# Fitting a minibinder to a NadR/Ttd14 AAA domain, change by change

An arginine, flanked in sequence by an aspartate and a proline, marks one end of the binding site on this NadR/Ttd14 AAA domain-containing protein. From there the site runs along a helical surface that mixes small, greasy and charged side chains.

Target sequence: MRIVVSGTHGSGKSTLIADFARRHPEYAVFADPFELIDESDDRPAAAMFASQLRLAAGRLIDIHSGENLIAERGPLDFLAYLLALDELGRTALDRSTLSSAADRTRTALATVDHLVVLPLTAAHPIHVNGDEDAALRETMNDVLLDLLDDSDVIPAGLTVTEITGSPAERLATIETLITEPRRSERG

Starting minibinder, 69 residues: SEEEAVERAFEQVWAMYQRLVAERGLGGEAKTREEFRAEFEEIVEDLRRQDEERRRRNNGESPREVRAR

Every structure and outcome here was predicted by computer, and none was measured.

In the starting model, the binder's first helix lay across the target's Pro44, Met48 and Leu55, while its second covered the target's Ala46, Ala47 and Ser51. That landmark arginine, Arg43, formed salt bridges with binder Glu2 and Asp51. Each round altered the best design so far, called the incumbent.

## Round 1: A9W + M16N

The predicted outcome for A9W + M16N, compared with the starting design, was a large loss. In the binder's first helix, Ala9 had rested on target Pro44, and Met16 on target Pro33, Gln52 and Leu55. The variant could not be placed reliably. Tryptophan may have crowded a tight spot, or polar asparagine may have given up greasy contact.

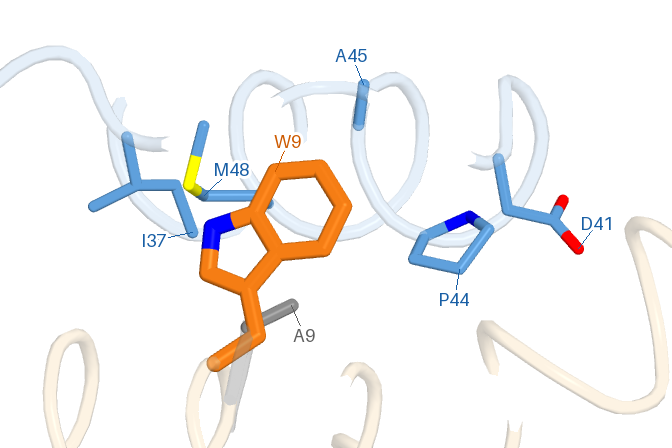
A9W overlaid on the earlier pose near target Pro44 and Met48, with the old side chain gray, the new one orange and target residues blue. The close-ups each come from a single predicted structure, whose polar contacts are dashed; the text follows the consensus of the predictions, so the two can differ.

## Round 2: L47W

Next to the incumbent, L47W was predicted to bind far worse. Leucine, in the second helix, had covered target Ala46 and Ala47. Tryptophan also reached target Ala50, Leu82, Leu93 and Thr97, but binder Arg19 and Gln50 lost their hydrogen bonds to the target backbone. The big ring probably made room for itself at the expense of the wider fit.

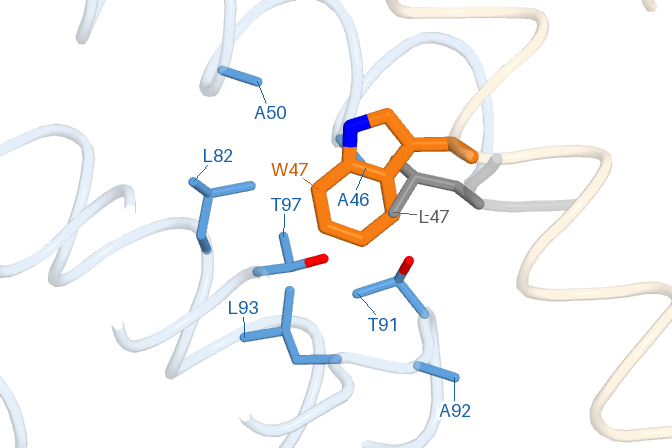
L47W beside target Ala46, Ala50, Leu82 and Leu93.

## Round 3: V13L

Judged against the incumbent, V13L made no real difference to modelled binding. This first-helix position kept target Met48 and Ser51 and added Gln52, while binder Met16 and Leu20 slipped off target Leu55. The shifts may have cancelled out, and valine stayed.

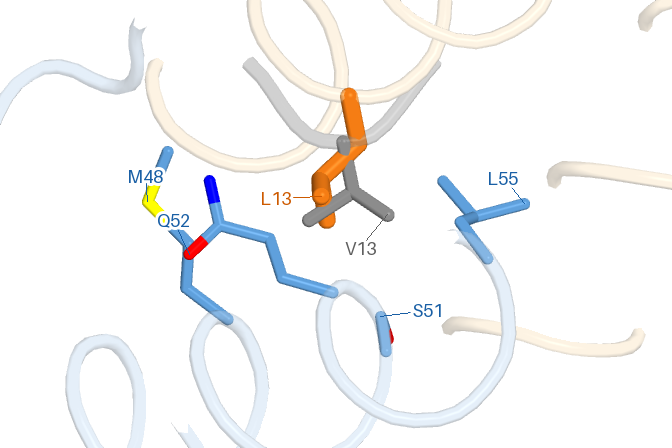
V13L among target Met48, Ser51, Gln52 and Leu55.

## Round 4: I43K + D46T

With I43K + D46T, much predicted affinity was lost. In the binder's second helix, Ile43 had nestled against target Ala47, Ser51 and Arg54, whereas Asp46 only grazed target Thr97. No dependable pose emerged. Burying a positive lysine near an arginine is a plausible cause, though neither change was tested alone.

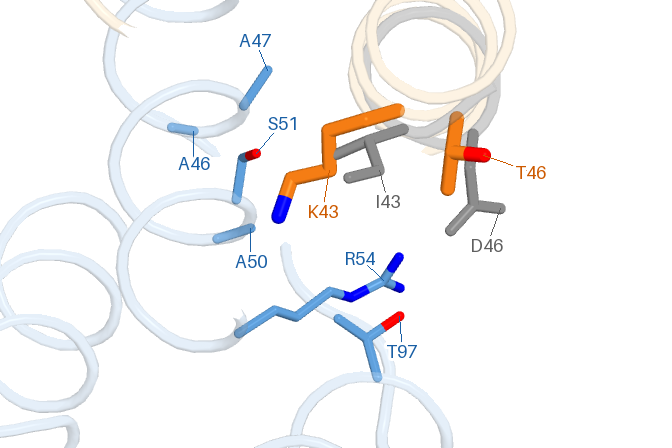
I43K + D46T overlaid on the earlier pose near target Ala47, Ser51, Arg54 and Thr97.

## Round 5: G25Q

For G25Q, the computed result against the incumbent was a gain. Glycine, in the loop after the first helix, had made no lasting contact. Glutamine leaned on target Phe30 and hydrogen-bonded to target Arg59, a pairing that suits a long side chain tipped with an amide. Binder Leu26 also settled onto target Gly58 and Arg59, although some packing elsewhere faded. G25Q was carried forward.

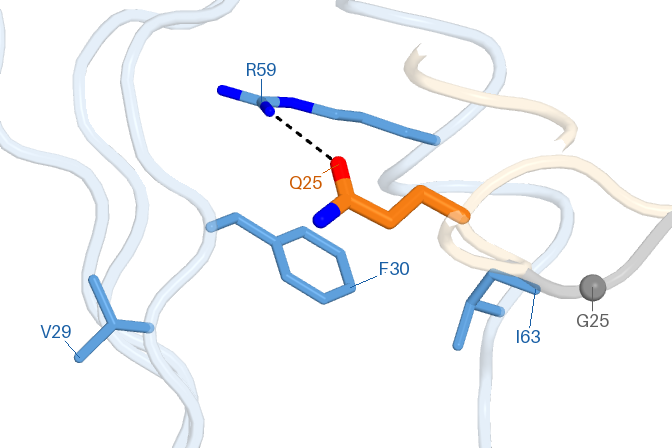
G25Q near target Phe30 and Arg59, with the old binder overlaid on the new pose.

## Round 6: V6L + M16I

The V6L + M16I variant was predicted to bind better than the incumbent. In the first helix, leucine sat against target Pro44, which the shorter valine by now only brushed. Isoleucine kept methionine's contacts with target Phe34 and Gln52 and added Pro33. Binder Arg8 also gained a salt bridge to target Glu39. Snugger hydrophobic packing at either position could explain the gain, and both changes were kept.

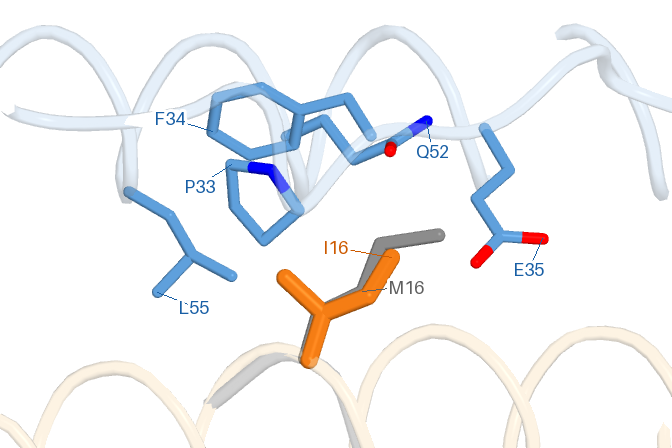
M16I beside target Pro33, Phe34 and Gln52.

## Round 7: Q12W + Q25F

Relative to the incumbent, Q12W + Q25F diminished predicted binding. Tryptophan in the first helix kept glutamine's contact with target Met48 and added Glu35 and Ile37. Phenylalanine lay against target Phe30 and Arg59 but could not form the hydrogen bond, and binder Leu20 left target Pro33 and Leu55. Those losses may have outweighed the new packing.

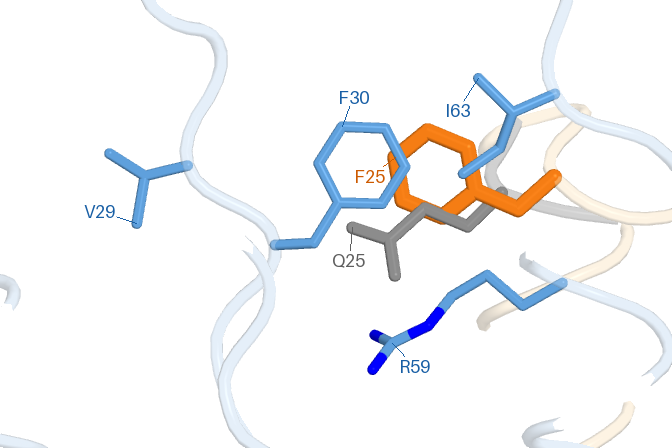
Q25F beside target Phe30 and Arg59.

## Round 8: L6F + G27Y

As a result of L6F + G27Y, modelled affinity fell sharply. Phenylalanine lost leucine's hold on target Pro44, and nearby binder Glu2 and Ala5 lost contacts too, suggesting that the start of the helix had been dislodged. In the loop, tyrosine rested against target Asp62, replacing glycine's backbone hydrogen bond to it. Either change could be responsible.

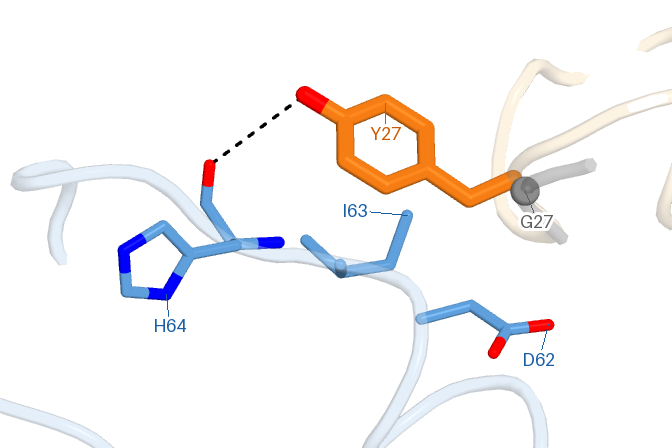
G27Y near target Asp62, Ile63 and His64.

## Round 9: L6Y + Q25G

Set against the incumbent, L6Y + Q25G came out as a predicted loss. Tyrosine kept target Pro44 and added Arg43. Glycine gave up target Phe30 and Arg59, and binder Leu26 came away from target Gly58 and Arg59. Undoing round 5 probably hurt, though tyrosine's share is unknown.

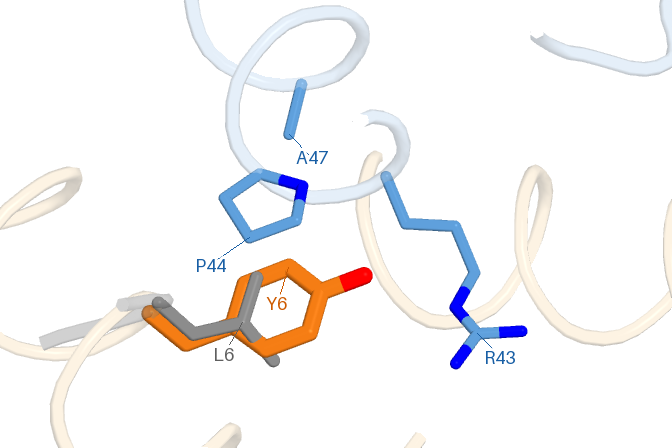
L6Y beside target Arg43, Pro44 and Ala47.

## Round 10: S1Y + I43W

The S1Y + I43W variant bound far worse than the incumbent in the prediction. At the binder's tip, serine had skimmed target Asp41, and tyrosine found no stable partner. Tryptophan kept target Ala50 and Arg54 and reached Thr97, but abandoned isoleucine's contacts with Ala47 and Ser51. It may be too bulky to lie so close to the target helix.

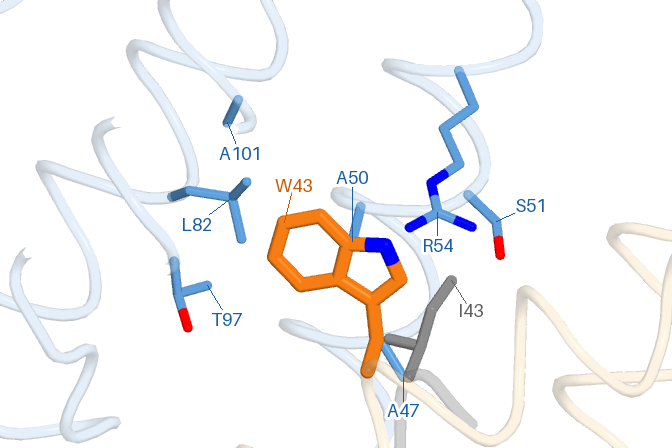
I43W among target Ala47, Ala50, Ser51, Arg54 and Thr97.

## Round 11: R24W + V44D

Judged against the incumbent, R24W + V44D greatly weakened computed binding. The binder's loop arginine had hardly touched target Ile63. Tryptophan occupied target Phe30 and Arg59, apparently displacing binder Gln25, which lost both. In the second helix, aspartate turned valine's glancing contact with target Arg43 into a salt bridge, but this did not rescue the pair.

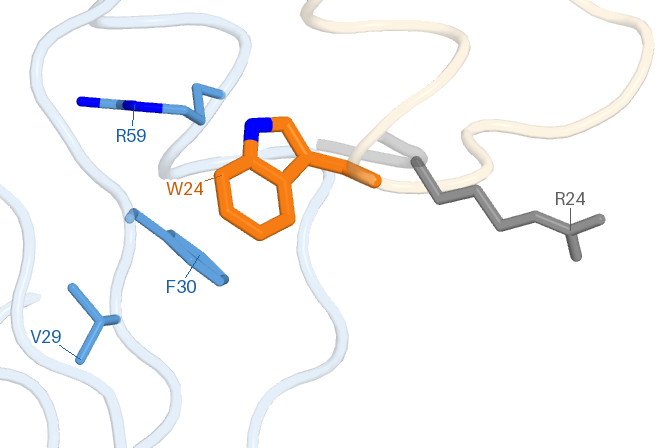
R24W near target Val29, Phe30 and Arg59.

## Round 12: A30P

With A30P, predicted affinity was neither gained nor lost. Neither alanine nor proline at this loop position engaged the target, which may explain the tolerance despite some lost packing at binder Phe36 and Leu47. Alanine stayed.

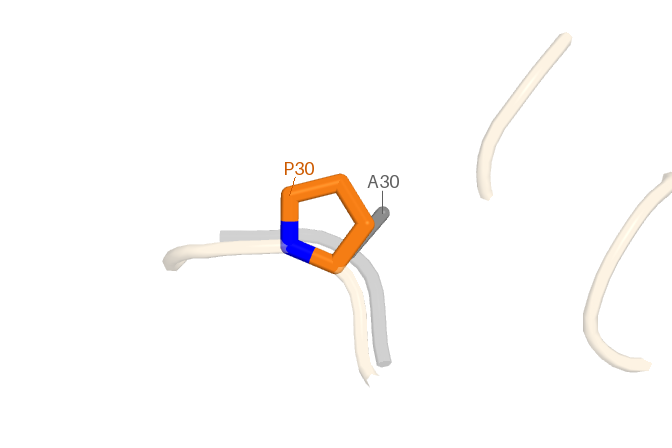
A30P, with no target residue close enough to draw.

## Round 13: R19M + Q25D

The modelled outcome for R19M + Q25D was a large loss relative to the incumbent. Methionine, in the first helix, could not replace arginine's hydrogen bond to the backbone of target Pro33. Aspartate might seem a natural partner for target Arg59, yet it held neither that residue nor Phe30, perhaps because it is shorter than glutamine.

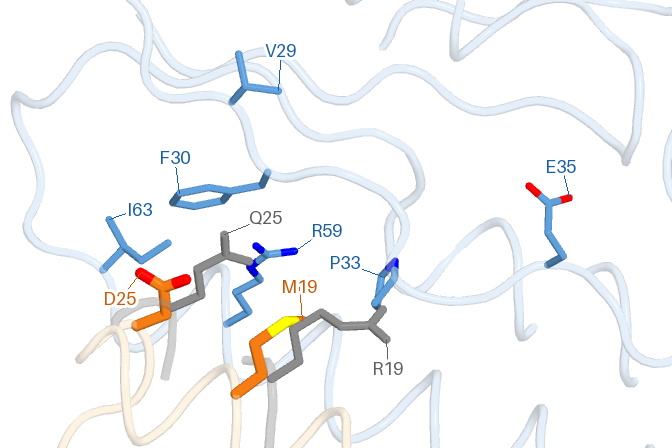
R19M + Q25D near target Phe30, Pro33 and Arg59.

## Round 14: V13M

Next to the incumbent, V13M was expected to bind about equally well. Methionine met target Met48, Ser51 and Gln52, just as valine now did. Together with round 3, this suggests room for several nonaromatic hydrophobic side chains here. The change was not kept.

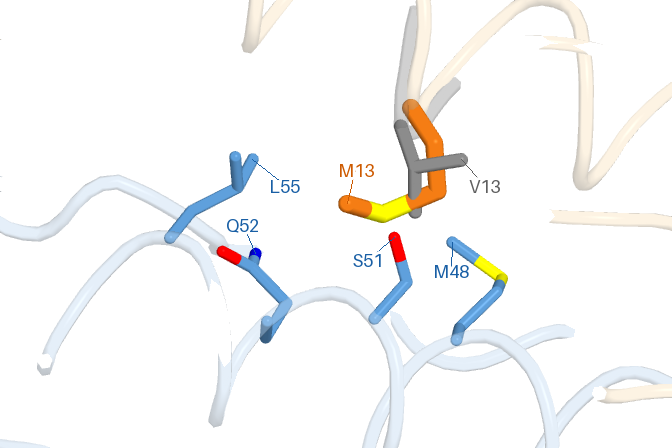
V13M among target Met48, Ser51 and Gln52.

## Round 15: Q25Y + L47Y

Compared with the incumbent, Q25Y + L47Y conferred much poorer predicted binding. The loop tyrosine touched target Phe30 and Arg59 without glutamine's hydrogen bond. The helix tyrosine left target Arg43 and Ala47 and extended to Ala50, Leu82, Leu93 and Thr97. Both echoed earlier aromatic substitutions at these positions, so both may have contributed.

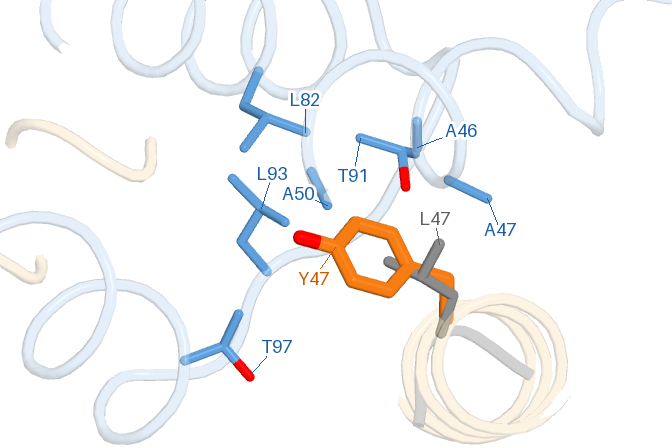
L47Y beside target Ala46, Ala50, Leu82 and Leu93.

## Round 16: E39D

After E39D, computed affinity stayed about level. This second-helix residue only brushed target Arg54 before and after, so shortening it while keeping its charge seemingly mattered little. The incumbent stood.

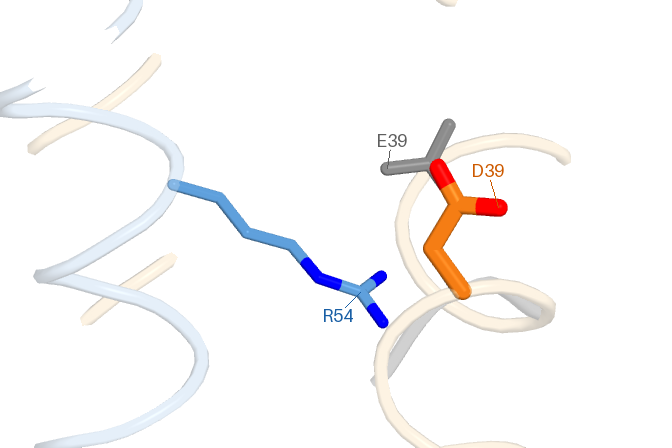
E39D near target Arg54.

## Round 17: R54F + R67H

For R54F + R67H, the predicted result against the incumbent was a gain. In the second helix, phenylalanine kept arginine's contact with target Ala92 but dropped its hydrogen bond to the backbone of target Thr91. In the third, histidine replaced an unengaged arginine, hydrogen-bonding to the backbone of target Glu87 and resting on Leu88 and Gly89.

Binder Pro63 also met target Gly89 and Thr91, and binder Arg64 formed a salt bridge with target Asp42. Recruiting the third helix probably explains the gain, though neither change can take sole credit. Both were kept.

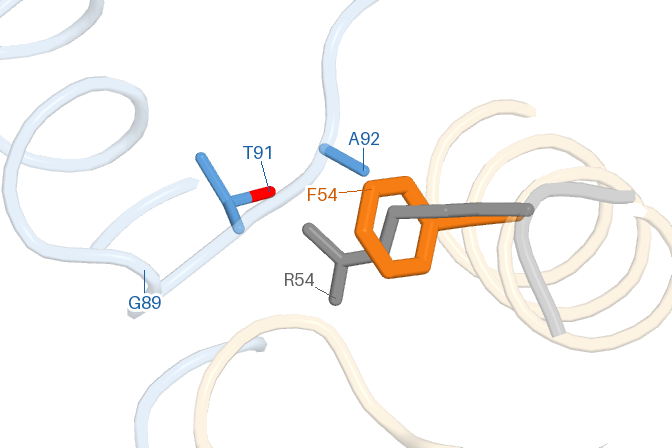
R54F beside target Gly89, Thr91 and Ala92.

## The best design

The round 17 variant was the best overall, with far better predicted binding than the start. It carried V6L + M16I + G25Q + R54F + R67H.

Final sequence: SEEEALERAFEQVWAIYQRLVAERQLGGEAKTREEFRAEFEEIVEDLRRQDEEFRRRNNGESPREVHAR

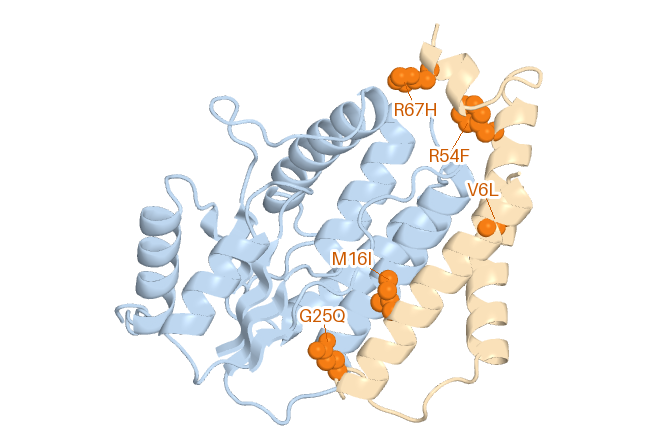
The final complex, with the target pale blue, the binder pale orange and side chains that differ from the start as orange spheres.

## What this target wants

The predictions favor modestly sized hydrophobic side chains along the binder's first two helices: Leu6 and Ala9 on target Pro44, Ile16 by target Pro33 and Phe34, Leu20 on target Leu55, and Ile43 and Leu47 over target Ala47. Binder position 13 accepted valine, leucine or methionine.

Around that core, they favor well-placed polar groups. The clearest case is binder Gln25, which reaches target Phe30 and Arg59 together. Acids at binder positions 2 and 51 pair with target Arg43, and binder Gln50 hydrogen-bonds to target Asp94 and Thr97. Binder Phe54 and His67 were favored as a pair along the target stretch from Glu87 to Ala92.

The firmest thing to avoid is tryptophan at binder position 47. Paired changes also cast doubt on aromatics at binder positions 6, 9, 24, 25, 27 and 43, lysine at 43, asparagine at 16 and aspartate at 25. Big rings often touched more of this target while predicted binding fell, so added reach seems worthwhile only when the rest of the interface stays seated.